Scientist: A tryptophan on one helix stands out at this site on a bacterial phosphohydrolase, the target of a 66-residue minibinder.

The target sequence is MTLFLTALKFAAVKHCNQRRKDRKATPYINHPIEVADILWQIGGVRDMVTIVGALLHDTLEDTDTTPAEIHNRFGAEVLALVQEVTDDKSLPKRERKRLQIEHAPHNSARAKQVKLGDKISNVHDLIHSPPHDWSWKRRQEYLDWAEQVVAGLRGANPALEAHYDALSAETKEALAAKSE

The starting binder is SIEELQEIIDVFDQIAPFIDKDSYDKAVRLVQEIYIRDGSSDEETLERLARFLASVLYERWDRRLQ

Backbone model:
């Protein structure tokens, strides 16, 4: 069994009862798969630690997954990557968001690429599958914050950065049109 | 190999209840491209597998709408 196939099964099981906050409450596993797909198809990422890290990136944060489970099934490099991209949920949301900005320039190349893919997916969703209770202003605030995080991720993957820039520009226009 | 193909089928059968069609199709494509790159199976065999996996999801989708 390849590392990718093992991670896909693991993530699907761990997220099986989790839903996105969009209007349709879509299955949460869709997001890690989309992030891995963005890294592979757009970013040209072929490093399997990075691709597996994308599949697993919310398992420590959002599920009952332990660091020992990830280490035993995927190894120390995958665990280190997933830990690097996991927020400290003991902290308030405002503090977690601030720390993402501060940590971004110091992240590993692997973590920067996972985070770029994550921001691409989330910014895409601001128009196409927004959280059901978010105002246009809150979506604009998210985009502004995402720009600050991405500023620290620059240099890691030019193709992902170019895609993010095009997406961010389109999203700004769409949100501005809706707020009029 | 037959064992690799069966492993792929088993995983997709297990995840199908937890995933929507678009994400399932993305996952199938990723598996196809990874296995081609790694040289684990030839491109024709993996294309047949991808078509089979797509047909399995279509049958599951029909049952859920009933």
């Amino acid at each position: 069994m390849t590392l990718f196939l093992t991670a896909l099964k693991f993530a699907a099981v761990k997220h099986c009862n989790q839903r996105r906050k969009d209007r349709k409450a879509t299955p949460y596993i869709n997001h890690p798969i989309e992030v891995a797909d963005i890294l592979w198809q757009i970013g040209g990422v072929r490093d399997m630690v990075t691709i597996v890290g994308a599949l697993l990136h919310d398992t420590l944060e959002d599920t009952d997954t332990t660091p020992a489970e990830i280490h035993n099934r995927f190894g120390a490099e995958v665990l280190a990557l997933v830990q690097e991209v996991t927020d400290d949920k003991s902290l308030p949301k405002r503090e977690r968001k601030r720390l993402q900005i501060e940590h971004a320039p110091h992240n590993s190349a692997r973590a920067k690429q996972v985070k770029l893919g994550d921001k691409i997916s989330n910014v895409h969703d601001l128009i196409h599958s927004p959280p059901h209770d978010w105002s246009w202003k809150r979506r604009q605030e998210y985009l502004d914050w995402a720009e600050q995080v991405v500023a620290g991720l620059r240099g890691a993957n030019p193709a992902l950065e170019a895609h993010y820039d095009a997406l961010s520009a389109e999203t700004k226009e769409a949100l501005a049109a809706k707020s009029e | 190999s037959i064992e690799e193909l069966q492993e792929i089928i088993d995983v997709f059968d297990q995840i199908a209840p937890f995933i929507d069609k678009d994400s399932y199709d993305k996952a199938v494509r990723l598996v196809q491209e990874i296995y081609i790159r790694d040289g684990s199976s030839d491109e024709e065999t993996l294309e047949r597998l991808a078509r089979f996996l797509a047909s399995v999801l279509y049958e599951r989708w029909d049952r859920r709408l009933q």

Colleague: That is target W40, beside a hydrophobic patch including F4 and L8. The binder lays two helices across this surface. Every structure and effect here comes from computer prediction, not measurement.

Scientist: Is the I15L/I34V/R37E design predicted to bind more strongly than the start?

Colleague: No, it appears comparable. Binder L15 loses target A12, and V34 trades target M48 for M1. Binder E37 replaces a hydrogen bond to the backbone of target R46 with a salt bridge. Gains and losses may cancel, and the start remains the parent.

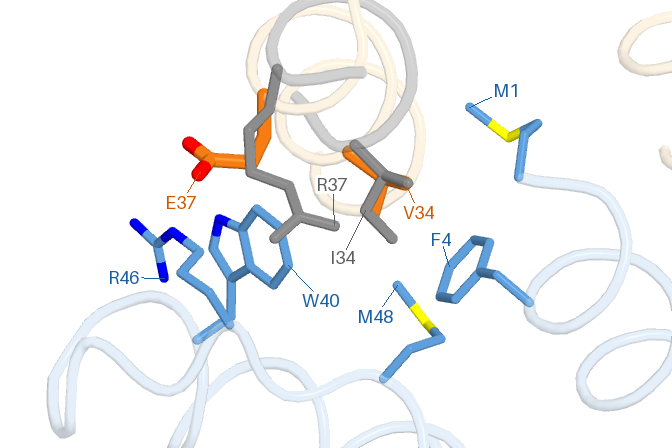
I34V and R37E near target M1, F4, W40, R46 and M48, with old side chains gray, new ones orange and target residues blue. Dashes in these pictures mark polar contacts in a single prediction; some don't hold up in repeat predictions, and the text doesn't count them.

Scientist: Is D20S, in the binder's loop, a predicted upgrade?

Colleague: Yes, it's an upgrade. Aspartate already hydrogen-bonds to target N30; serine does too, and adds a backbone hydrogen bond. Binder S23 also gains contact with target I33. The smaller, neutral residue may let the loop settle closer. This becomes the parent.

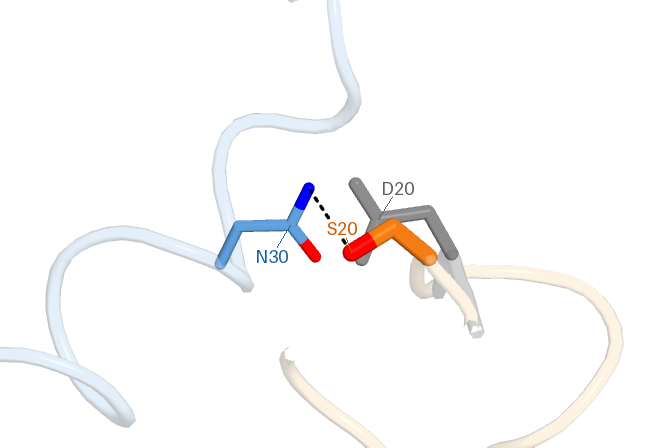
D20S beside target N30.

Scientist: Is E7V expected to bind worse than that parent?

Colleague: No, they're comparable. Glutamate in the binder's first helix rests against target L5, while valine only grazes it, so that contact probably matters little.

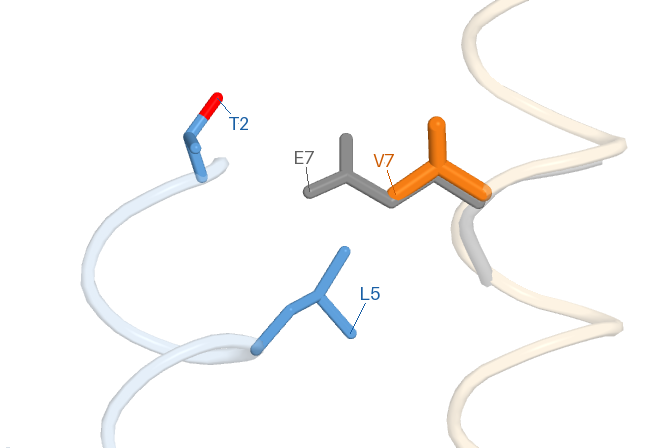
E7V near target T2 and L5.

Scientist: Does L30Q, in the binder's second helix, strengthen predicted binding?

Colleague: No, it appears far weaker. Leucine nestles among target F4, A36, D37 and W40. Glutamine makes no lasting contact, and the binder shifts position. A polar amide is probably a poor fit for this largely hydrophobic pocket.

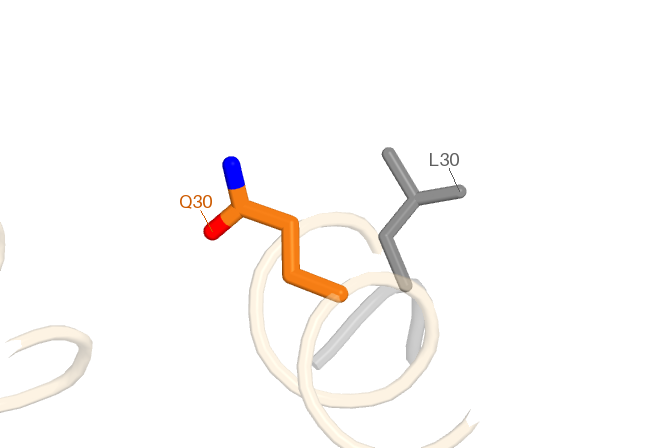
L30Q, with the parent laid onto the variant's pose and no target residue near enough to draw.

Scientist: Is L30H an upgrade in the predictions?

Colleague: No, it's a large downgrade, and the binder cannot be placed with confidence. That leaves no contacts to interpret, though a flat, polar ring plausibly cannot reproduce leucine's packing.

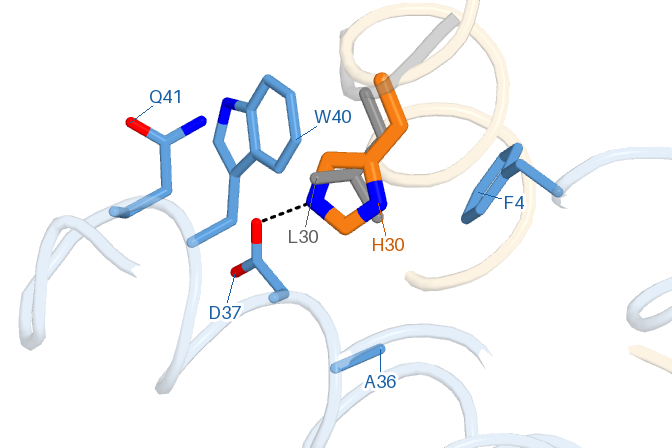
L30H with target F4, A36, D37, W40 and Q41.

Scientist: Is R29Q predicted to be worse than the parent?

Colleague: No, they're comparable. The binder gives up a salt bridge to target D37 and most of its contact with Q41. Charge pairs often contribute little when water competes for them, which may apply here.

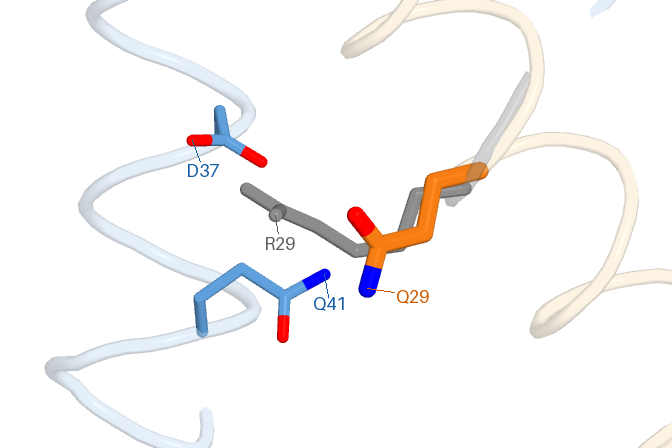
R29Q near target D37 and Q41.

Scientist: Should we expect E33D to bind more strongly?

Colleague: No, it appears weaker. Both acids hydrogen-bond to target W40 and Q41 and lie against the tryptophan, so the contacts don't explain it. Perhaps the shorter side chain reaches awkwardly, or aspartate suits the binder's helix less well.

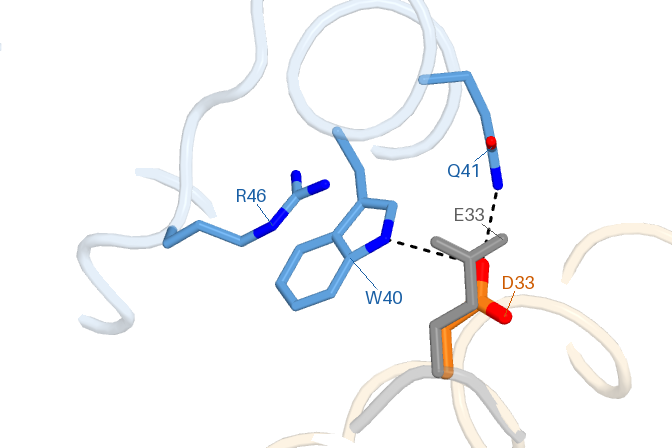
E33D with target W40, Q41 and R46.

Scientist: Is I15F/S23A/R29G a predicted upgrade?

Colleague: No, it's a downgrade. Binder F15 still touches target L8 and A12, but A23 loses the hydrogen bond to target N30, and G29 the salt bridge to target D37. Binder R37 also releases the backbone of target R46. No single mutation can be blamed.

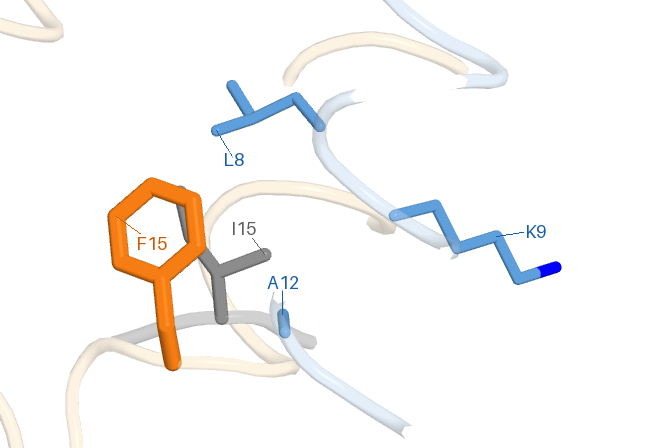
I15F near target L8, K9 and A12.

Scientist: Is modelled binding worse with E4I?

Colleague: No, it's comparable. Near the binder's N-terminus, glutamate touches target M1, whereas isoleucine finds no regular partner. That contact seems dispensable.

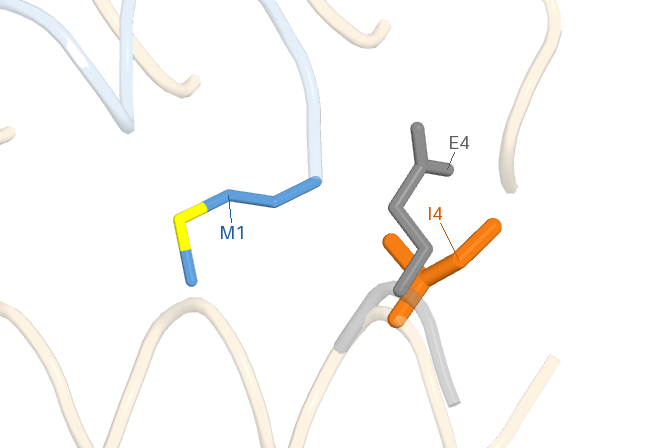
E4I near target M1.

Scientist: Is S20H predicted to bind more strongly?

Colleague: No, it appears comparable. Histidine keeps the backbone hydrogen bond to target N30 and exchanges serine's other bond for packing against target T26 and P27. The shared backbone bond may be what counts. The parent keeps serine.

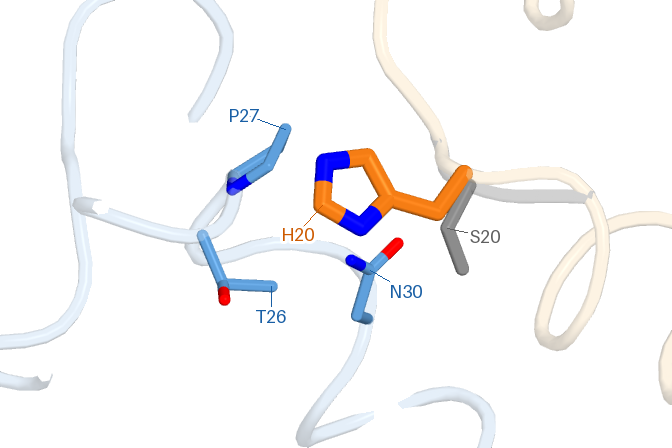
S20H with target T26, P27 and N30.

Scientist: Does E7G/S20L/L30A count as a computed upgrade?

Colleague: No, it's a large downgrade. Binder G7 loses target L5, while L20 keeps the backbone bond to target N30. Binder A30 reaches only target F4, abandoning A36, D37 and W40. An underfilled pocket would fit the earlier leucine replacements, although this design doesn't isolate it.

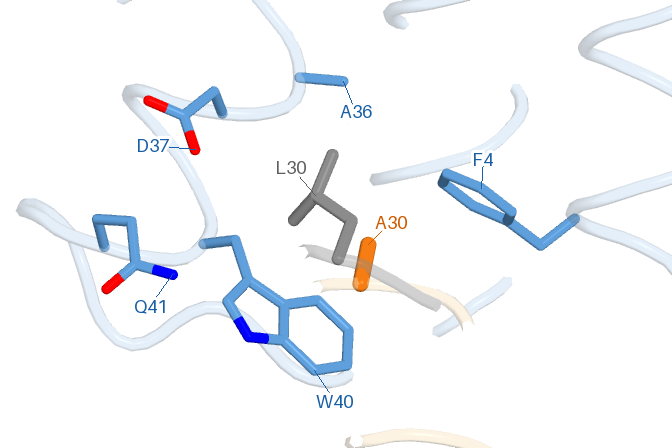
L30A with target F4, A36, D37, W40 and Q41.

Scientist: Is K26H expected to bind worse?

Colleague: Yes, far worse. The binder's lysine forms a salt bridge with target E34 and lies along D37. Histidine, shorter and mostly uncharged, just brushes target I33 and D37, and binder contacts with target F4 and W40 loosen too. This acidic stretch appears to need a long, positive side chain.

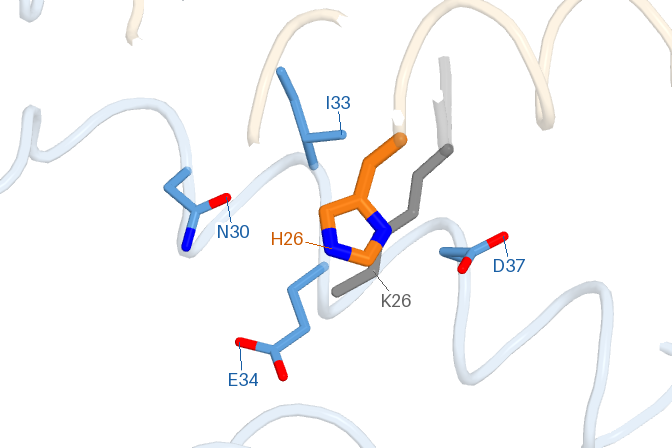
K26H near target N30, I33, E34 and D37.

Scientist: Does E7Q raise predicted affinity?

Colleague: No, it appears comparable. Glutamine rests on target L5 just as glutamate does. As with valine, removing the charge makes little difference.

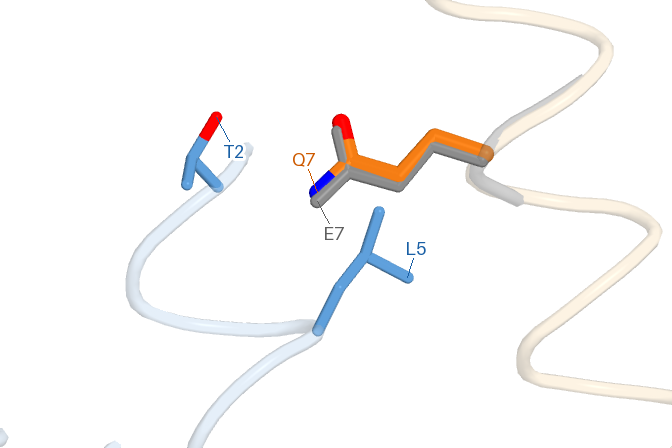
E7Q near target T2 and L5.

Scientist: Is S23G/R37L/D38E a predicted upgrade?

Colleague: Yes, it's an upgrade. Binder G23 gives up the hydrogen bond to target N30. Binder L37 loses the bond to target R46's backbone but packs against W40 and R46, removing a positive charge beside that arginine. Where binder D38 hardly reached target M1, the longer E38 touches it and hydrogen-bonds to its backbone. The credit can't be divided, and all three mutations enter the parent.

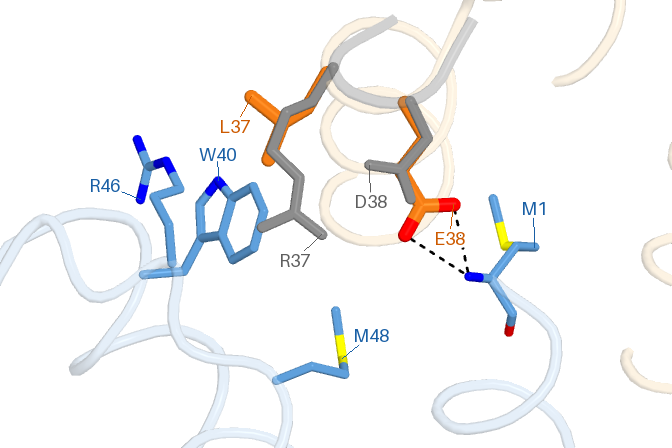
R37L and D38E with target M1, W40, R46 and M48.

Scientist: Is E7L/I8L/S20N predicted to be worse than this new parent?

Colleague: Yes, far worse. Binder L7 adds contact with target T2, L8 loses target M1, and N20 keeps both bonds to target N30. Binder K26 also loses its packing against target E34. These modest changes don't readily explain so large a drop.

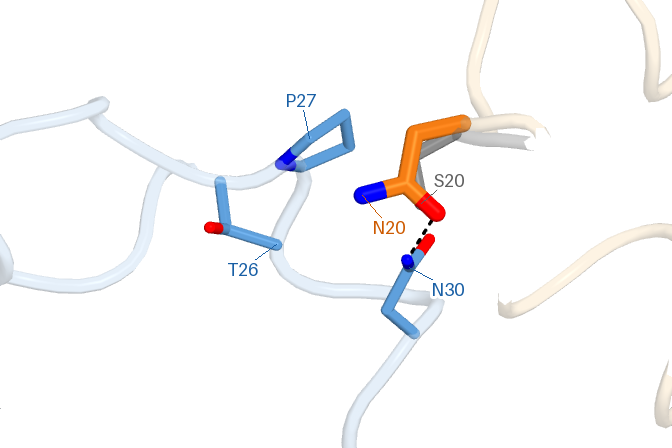
S20N with target T26, P27 and N30.

Scientist: Is Q14A/Q32E/E33Q expected to bind more strongly?

Colleague: No, it appears comparable. Binder A14 settles against target K9, and position 32 stays clear of the target. Binder Q33 preserves the hydrogen bonds to target W40 and Q41. Set beside the aspartate result, this suggests length matters more there than charge.

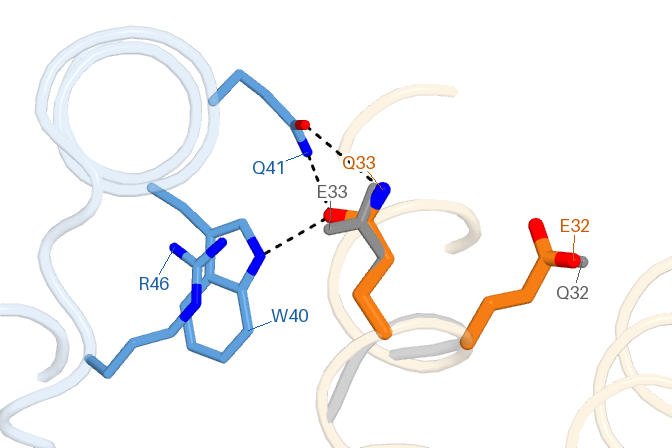
E33Q and Q32E, with target W40, Q41 and R46.

Scientist: Is Q14A alone an upgrade in predicted binding?

Colleague: No, it's a sideways move. The binder's glutamine only skims target K9, and alanine's closer contact is apparently too small to matter.

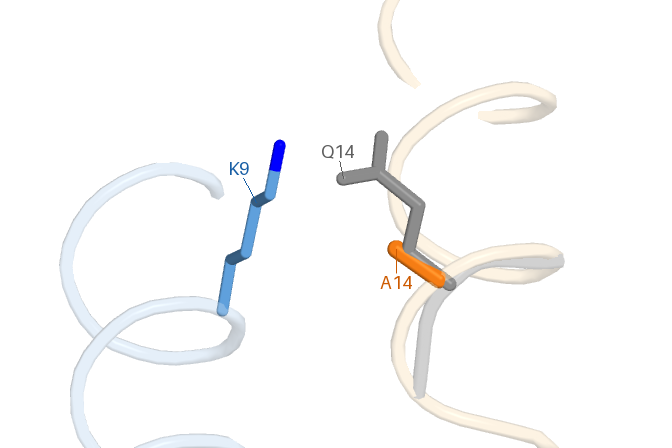
Q14A beside target K9.

Scientist: Is I8L/F18Y/S20W modelled as binding worse?

Colleague: Yes, far worse. Binder L8 again loses target M1, and Y18 keeps target C16 but loses A12. Bulky binder W20 spreads over target K24, T26 and P27, while at the site's other end binder L37 leaves target W40. I8L appears in two large drops, which makes it suspect, but it never appears alone.

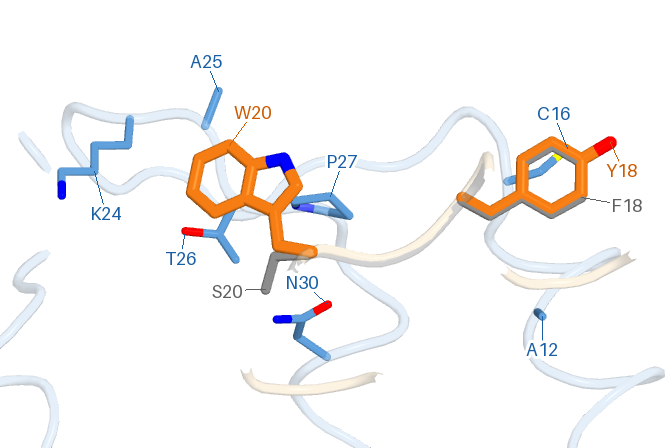
S20W and F18Y with target A12, C16, K24, T26, P27 and N30.

Scientist: Which design comes out best overall?

Colleague: The one carrying D20S/S23G/R37L/D38E. It is predicted to bind far better than the start, with a confidently modelled interface.

Its sequence is SIEELQEIIDVFDQIAPFISKDGYDKAVRLVQEIYILEGSSDEETLERLARFLASVLYERWDRRLQ

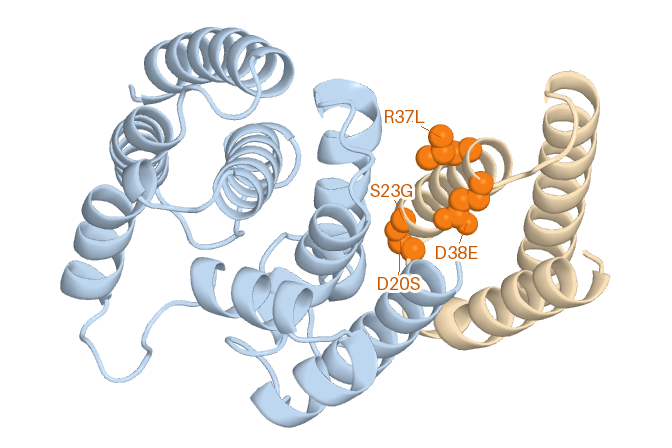
The whole final complex, with the target pale blue, the binder pale orange and side chains that differ from the start as orange spheres.

Scientist: So what does this target want from a binder?

Colleague: The predictions favor leucine at binder position 30, filling the pocket by target F4 and W40, and lysine at 26, paired with target E34. Position 33 suits glutamate, or probably glutamine, reaching target W40 and Q41. At 20, serine or histidine supports a backbone bond to target N30. Glycine 23, leucine 37 and glutamate 38 are favored as a set. Binder I8, F12, I15, F18 and I34 cover the remaining hydrophobic surface, though their individual contributions are unresolved.

Binder positions 4, 7, 14 and 29 tolerate the single mutations seen here. The predictions argue against polar residues at 30, histidine at 26 and aspartate at 20 or 33, and less certainly against alanine at 30 and leucine at 8.